Client: How can a binder grip a largely helical surface where greasy side chains lie among acidic and basic ones? The target is a LysR family transcriptional regulator from Actinomycetes, possibly just one domain, and the binder is a nanobody.

Target sequence: MDVKQLTALVAVADAGSVTRAAELLHLVQPAVTRQIHTLEQELGVPPFERSRAGMELTEPGRLMLERARRVLAELERSRAEIRPNPECCRES

Starting nanobody: QVKLQESGGGLVQPGESLTLSCAVSVRISSLSKLGWYRQAPGKQREMVASIRLNGGTEYLDSVKGRFTVSRDNTKNTVKLQMNSLKPEDTAIYYCNAERVSGFTYTPYWGQGTQVTVSS

Backbone model:
């Protein structure tokens, strides 16, 4: 389980589709789909399910999403402390 | 760099309403999630309301039915309508944004605006 998988999870959950997630991430759709499939294999359960409304989080997907946001935020905080990014995390 | 500027805080009586506004320095359609957190003295910062790029919203249980989060893509703002305010809603309210790009996740925070509901 890695940063690419967690970032793809967050993007798909927030954008509502793989197509919109790929646009948000500036990646091609196959790259996003690969990350979601790899995450599914590692979890042993699907993080998303297809419905009439499109891609929706499963209950395991919701749990993973909450933790993914925390992990990604902690990594960014660590990076900012080591090499501050002038476009990130000002004023807090 | 995403800059967030809150406005609309103040002192109100119980039962009154306030509207918080947050001006965002980038197109909000480029952000995966926008929202509001609050922190009362001696407490941890907690999520109050959020709105995802797909329009999905989430609320803290204690504010459901009283608070409404919304966004305006034209004015590049996110708002929190707070109705039926209670003393326990007294806190500093922070605008929050989350950006994902490539494989980088970046949270951004405003400076906060004080909301005080008299007891």
């Amino acid at each position: 389980m890695d940063v690419k998988q967690l970032t793809a999870l967050v993007a798909v959950a927030d954008a509502g589709s793989v197509t919109r997630a790929a646009e948000l991430l500036h990646l091609v759709q196959p790259a996003v789909t690969r990350q979601i499939h790899t995450l599914e294999q590692e979890l042993g359960v699907p993080p998303f399910e297809r419905s009439r409304a499109g891609m929706e989080l499963t209950e395991p997907g919701r749990l993973m999403l909450e933790r993914a946001r925390r992990v990604l935020a902690e990594l960014e905080r660590s990076r900012a402390e080591i090499r501050p990014n002038p476009e990130c995390c000002r004023e807090s | 760099q995403v800059k967030l500027q809150e406005s609309g805080g103040g002192l109100v009586q119980p039962g009154e309403s306030l509207t918080l506004s947050c001006a965002v320095s980038v197109r909000i359609s480029s952000l995966s999630k926008l929202g509001w957190y609050r922190q009362a003295p001696g407490k941890q910062r907690e999520m109050v309301a959020s709105i995802r790029l797909n329009g999905g919203t989430e609320y803290l249980d204690s504010v459901k039915g009283r608070f409404t989060v919304s966004r305006d893509n034209t004015k590049n703002t996110v708002k929190l309508q707070m109705n039926s305010l209670k003393p326990e809603d007294t806190a500093i309210y922070y605008c929050n944004a989350e950006r994902v790009s490539g494989f980088t996740y970046t949270p951004y925070w405003g400076q906060g605006t004080q909301v005080t509901v008299s007891s």

Consultant: It must cover nonpolar patches without stranding charged groups away from water or a partner. Every verdict on binding here, like every structure, is computed rather than measured. Numbering runs sequentially along each chain, not by an antibody scheme. Each design is compared with the parent sequence, meaning the best one so far.

Client: What does Asn54 to Asp do in the binder's CDR2?

Consultant: Predicted affinity decreases. Both residues touch target Asp14 and make a backbone hydrogen bond with it, but the replacement loses contact with target Ala15. Placing one carboxylate beside another probably adds repulsion.

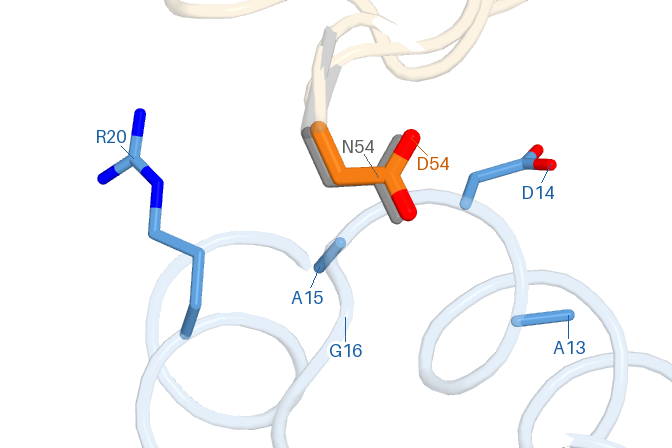
Asn54 to Asp near target Asp14 and Ala15, with the old side chain gray, the new one orange and target residues blue. Throughout, dashed lines are the polar contacts of just the one model drawn; the text goes by what most predictions agree on, which may be fewer bonds.

Client: And Phe103 to Tyr, in CDR3?

Consultant: The predicted effect is positive, and Tyr103 joins the parent sequence. The ring still rests against target Lys4, Leu27 and Gln35, though no longer Thr7. A hydroxyl may suit these partly polar surroundings, but no new hydrogen bond accounts for the gain.

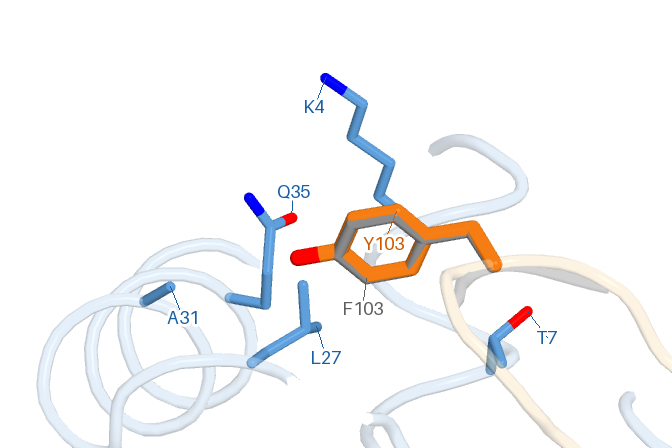
Phe103 to Tyr, with target Lys4, Thr7, Leu27 and Gln35.

Client: What about Ser32 to Ala, in CDR1?

Consultant: Predicted affinity decreases sharply. Serine hydrogen-bonds to target Asp14, whereas alanine lacks the hydroxyl and finds no lasting contact. The nanobody shifts, and its Leu53 loses a backbone hydrogen bond to the same aspartate. The hydroxyl seems to help position more than its own loop.

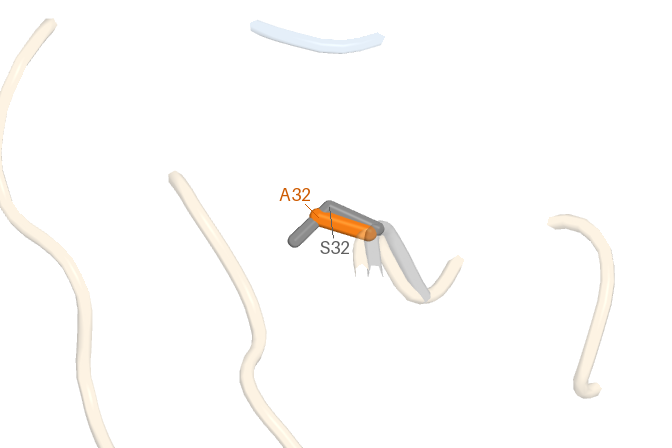
Ser32 to Ala, with the old binder overlaid on the new pose.

Client: How does Tyr103 to Ser fare in CDR3?

Consultant: This design has a negative predicted effect, so tyrosine stays. Where the ring lies against target Lys4, Leu27 and Gln35, serine only grazes Val3, Lys4 and Thr7. It is probably too short to cover the surface that either aromatic residue reaches.

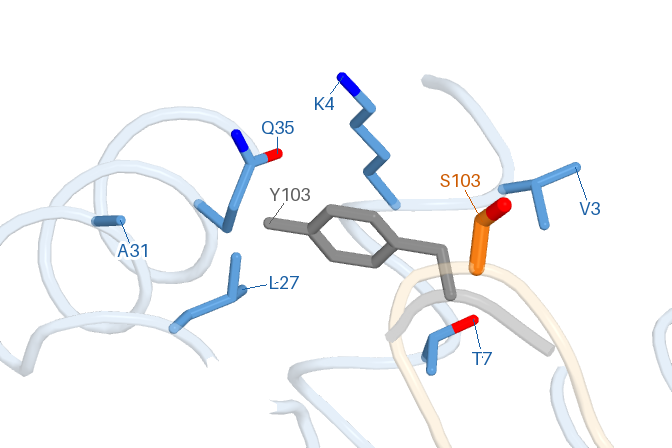
Tyr103 to Ser, with target Val3, Lys4, Thr7, Leu27 and Gln35.

Client: What follows from Thr106 to Ser, in the same loop?

Consultant: Predicted affinity is about the same, and the parent sequence keeps threonine. Its glancing contact with target Glu76 disappears, while binder Lys33 comes against target Arg69. The methyl group apparently contributes little.

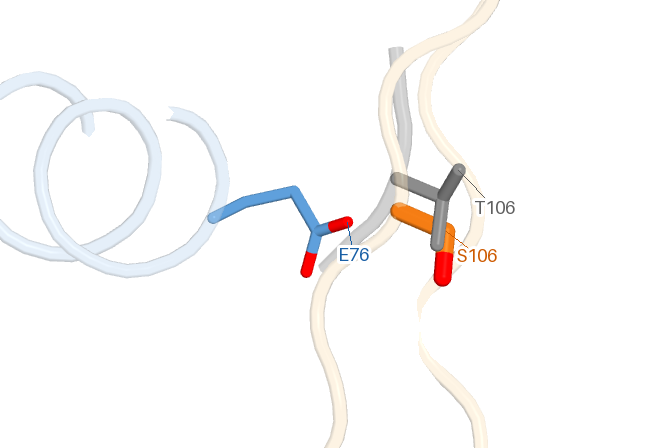
Thr106 to Ser, with target Glu76.

Client: And Arg52 to Tyr, in CDR2?

Consultant: The predicted effect is strongly negative. Tyrosine touches target Asp14 as arginine does, but binder Asn54 stops packing against that residue, and binder Val100 loses target Thr7 and Ala11. Removing a positive charge near the aspartate may loosen the surrounding fit.

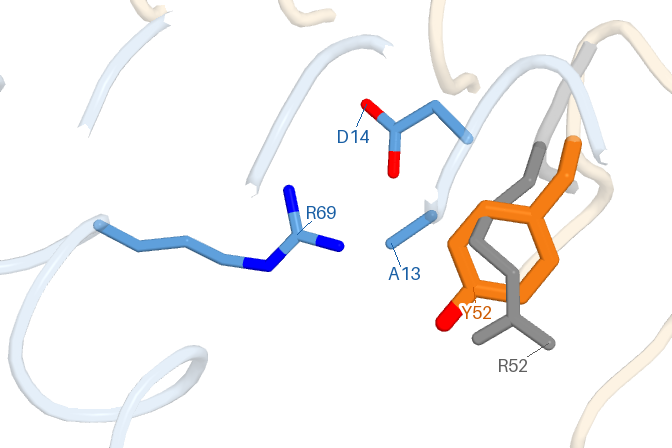
Arg52 to Tyr, with target Ala13, Asp14 and Arg69.

Client: What happens with Pro107 to Tyr, in CDR3?

Consultant: There is a large decrease in predicted affinity. Either residue contacts target Glu76, but the binder moves. Its Arg52 gains a salt bridge to target Asp14, while its Ser32 loses packing there and its Leu53 loses the backbone bond. Proline's compact, rigid ring may help set the loop's shape.

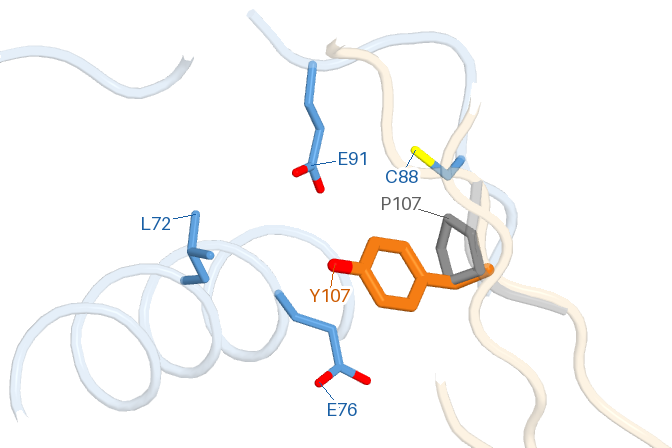
Pro107 to Tyr near target Leu72 and Glu76, with the old binder overlaid on the new pose.

Client: How about Leu53 to Phe, in CDR2?

Consultant: The predicted effect is roughly neutral, so leucine remains. Phenylalanine preserves the backbone bond to target Asp14 and the contacts with Ala15 and Leu24, adding Arg20. Binder Tyr105 gains target Val10, while binder Val100 loses target Ala11. Either hydrophobic side chain seems adequate, perhaps because the hydrogen bond needs only the main chain.

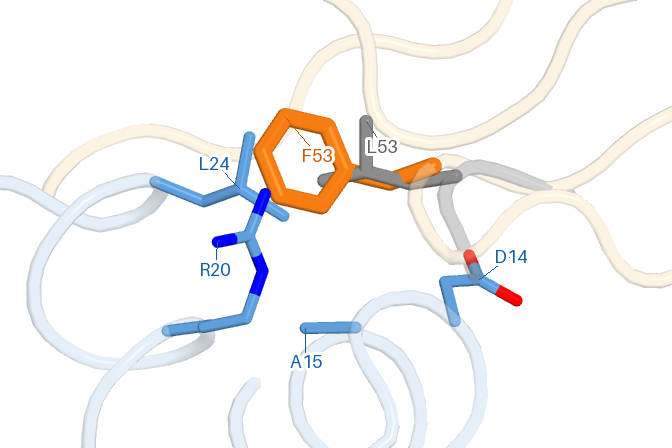
Leu53 to Phe, with target Asp14, Ala15, Arg20 and Leu24.

Client: What does Ser101 to Glu do in CDR3?

Consultant: Predicted affinity decreases steeply. Serine only brushes target Leu24, Leu25 and His26, yet with glutamate the nanobody cannot be placed reliably. A longer, charged side chain may be hard to fit beside those leucines, but there are no dependable new contacts to confirm that.

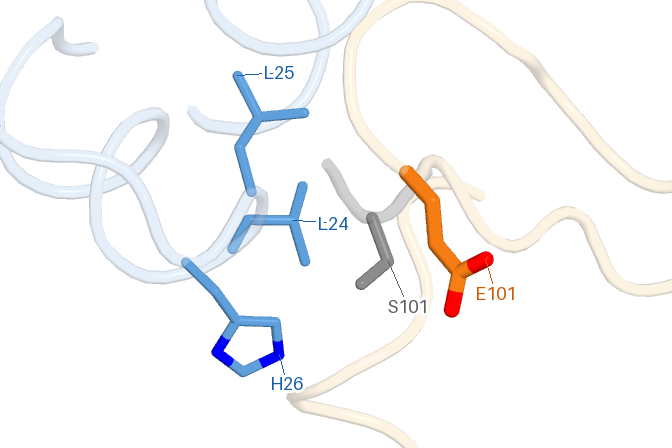
Ser101 to Glu near target Leu24, Leu25 and His26, with the variant overlaid on the earlier pose.

Client: And Tyr105 to His, also in CDR3?

Consultant: The replacement has a strongly negative predicted effect. Tyrosine lies against target Leu72 and Ala73; histidine keeps Leu72 and hydrogen-bonds to target Thr7. The pose changes, and although binder Lys33 gains a salt bridge to target Glu76, binder Ser32 and Arg52 no longer pack against target Asp14. The new polar pairs apparently cannot offset the disturbed fit.

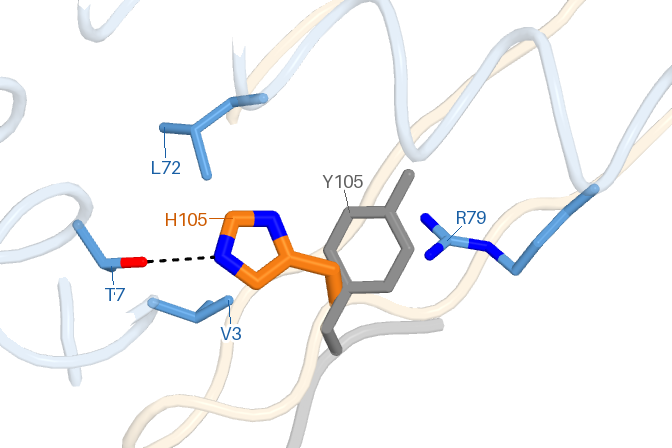
Tyr105 to His near target Thr7 and Leu72, with the old binder overlaid on the new pose.

Client: What about Gly102 to Glu, in that loop?

Consultant: Predicted affinity increases, so the parent sequence now carries Glu102 with Tyr103. Glycine's backbone hydrogen bond to target Leu25 gives way to one with Thr7, and the new residue lies against target Lys4 and Leu27. Binder Tyr103 gives up target Leu27 and Gln35, binder Tyr105 gains target Val10, and binder Glu98 is no longer close to the like charge of target Asp14. Added packing and an acid near the lysine may both help, although no salt bridge appears there.

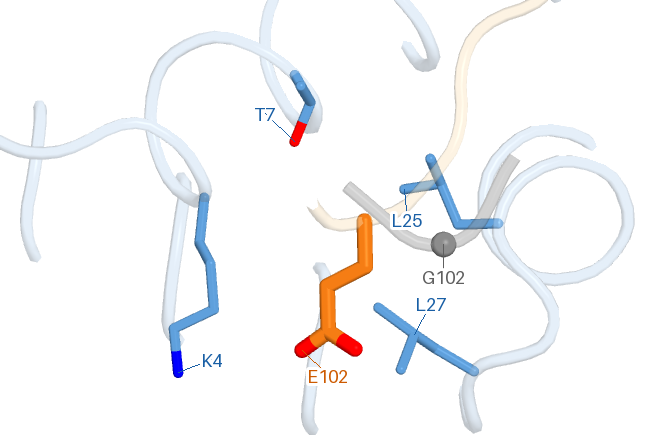
Gly102 to Glu, with target Lys4, Thr7, Leu25 and Leu27.

Client: How does Leu31 to Gly turn out in CDR1?

Consultant: Its predicted effect is negative. Both residues merely skim target Leu24, but binder Ser32, Leu53 and Val100 lose packing against target Asp14, Ala15 and Leu25, respectively. Leucine may brace the binding loops in a way that flexible glycine cannot.

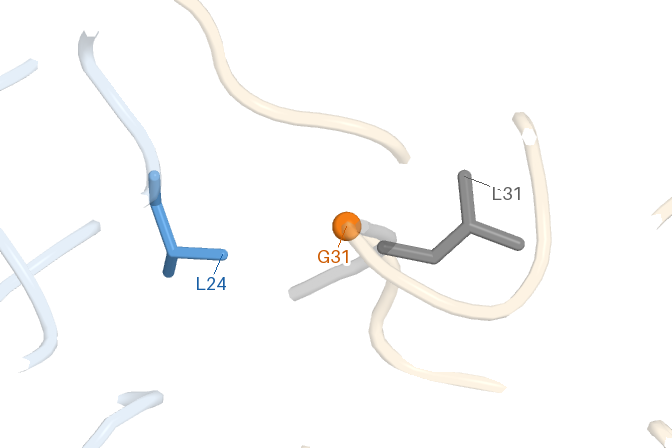
Leu31 to Gly, with target Leu24.

Client: And Glu102 to His, in CDR3?

Consultant: Predicted affinity decreases. Histidine returns to the backbone bond with target Leu25 that glycine makes and leans on His26, abandoning Lys4, Thr7 and Leu27. Binder Glu98 again approaches target Asp14. The arrangement that comes with glutamate seems to suit this patch better.

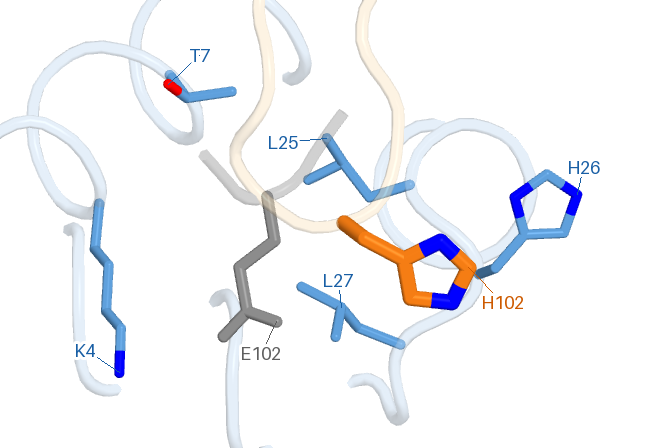
Glu102 to His, with target Lys4, Thr7, Leu25, His26 and Leu27.

Client: What comes of Thr104 to Gln, in CDR3?

Consultant: Predicted affinity holds about level, and threonine is retained. It has only faint contact with target Thr7 and Arg79, whereas glutamine rests against Arg79 and hydrogen-bonds to target Glu76. That bond may only repay the cost of shedding water and ordering a flexible side chain.

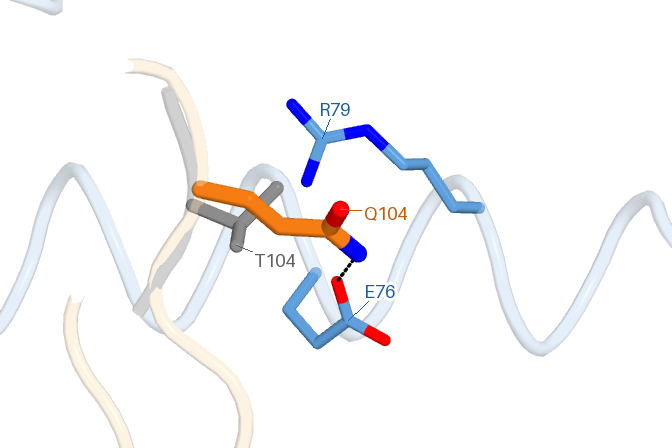
Thr104 to Gln, with target Glu76 and Arg79.

Client: What about Ser32 to Arg, in CDR1?

Consultant: The predicted effect is heavily negative. Arginine trades serine's hydrogen bond for a salt bridge with target Asp14 and reaches Val10. However, both it and binder Arg52 sit near the positive target Arg69, and binder Leu53 loses its backbone bond. Bulk and repulsion probably outweigh the charge pairing.

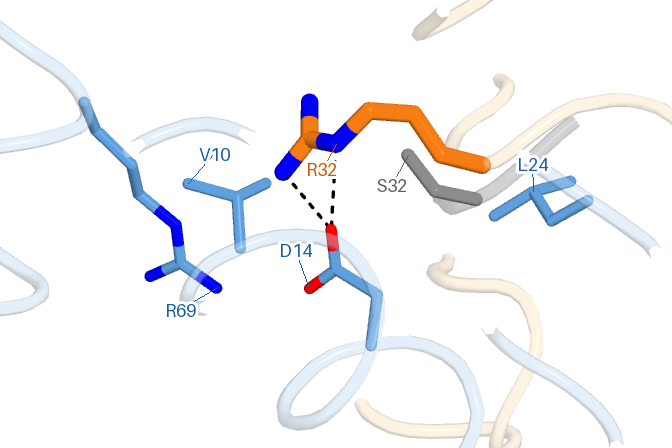
Ser32 to Arg, with target Val10, Asp14 and Arg69.

Client: How does Glu102 to Met do in CDR3?

Consultant: This design shows a decrease in predicted affinity. Methionine keeps the contacts with target Lys4 and Leu27 and the backbone bond to Thr7, so contacts alone do not explain it. Since glutamate also outperforms glycine and histidine, its negative charge near the lysine plausibly matters.

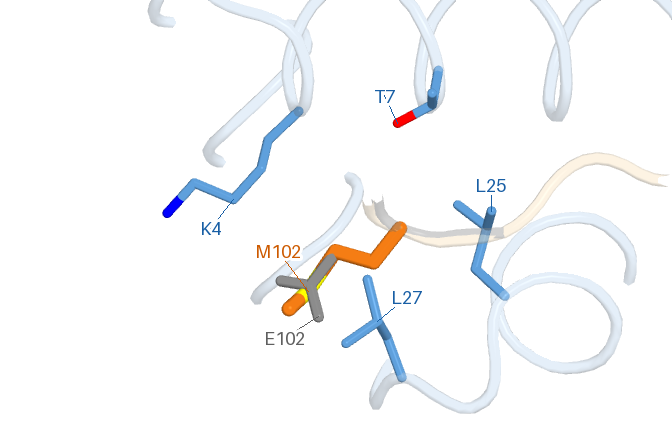
Glu102 to Met, with target Lys4, Thr7 and Leu27.

Client: And Ser32 to Asp, in CDR1?

Consultant: Predicted affinity decreases greatly, and no trustworthy pose emerges. An acid replaces the hydroxyl that bonds to target Asp14, so repulsion is likely. Taken with alanine and arginine, this suggests that the position needs a small, neutral hydrogen-bond donor.

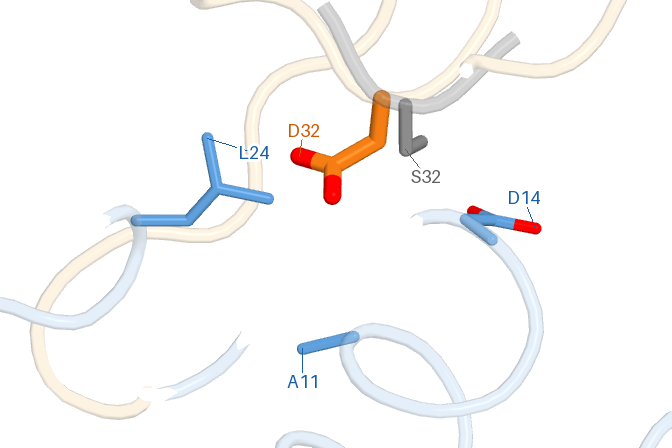
Ser32 to Asp, with target Ala11, Asp14 and Leu24.

Client: What does Val100 to Ser do in CDR3?

Consultant: The predicted effect is negative and large. Valine nestles against target Thr7, Val10, Ala11 and Leu25, while serine hardly reaches Leu24 and Leu25. Binder Arg52 gains a salt bridge with target Asp14 but also nears target Arg69. A small polar group probably leaves this mostly nonpolar patch poorly filled.

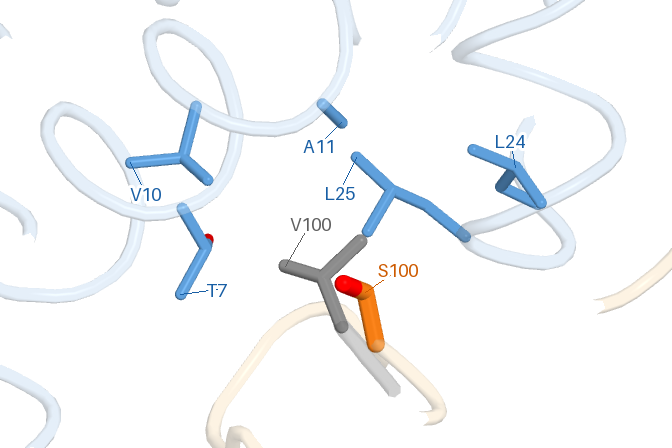
Val100 to Ser, with target Thr7, Val10, Ala11, Leu24 and Leu25.

Client: Which design comes out best overall?

Consultant: The one combining Phe103 to Tyr with Gly102 to Glu. Its predicted affinity is far above that of the start, though confidence in the modelled interface is only moderate.

Final nanobody: QVKLQESGGGLVQPGESLTLSCAVSVRISSLSKLGWYRQAPGKQREMVASIRLNGGTEYLDSVKGRFTVSRDNTKNTVKLQMNSLKPEDTAIYYCNAERVSEYTYTPYWGQGTQVTVSS

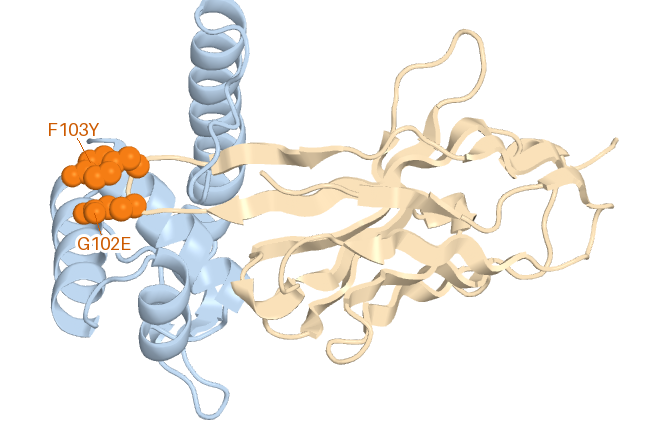
The final complex, with the target pale blue, the binder pale orange and the changed side chains, Glu102 and Tyr103, as orange spheres.

Client: So what does this target want from a binder?

Consultant: The predictions favor a close fit around target Asp14: a small hydroxyl from binder Ser32, a nearby positive charge from Arg52, and backbone hydrogen bonds from positions 53 and 54. Leucine or phenylalanine serves at 53, and neutral asparagine is preferred to aspartate at 54.

In the binder's CDR3, they favor hydrophobic Val100 against target Val10, Ala11 and Leu25, acidic Glu102 and aromatic Tyr103 beside target Lys4, and the Tyr105 ring against target Leu72. Binder positions 104 and 106 tolerate the neutral polar replacements tried.

They disfavor acids at binder positions 32, 54 and 101, shrinking Val100 or Tyr103 to serine, and disturbing Leu31 or Pro107, which may support the loops. They also argue against gaining a salt bridge or hydrogen bond at the expense of the fit around target Asp14.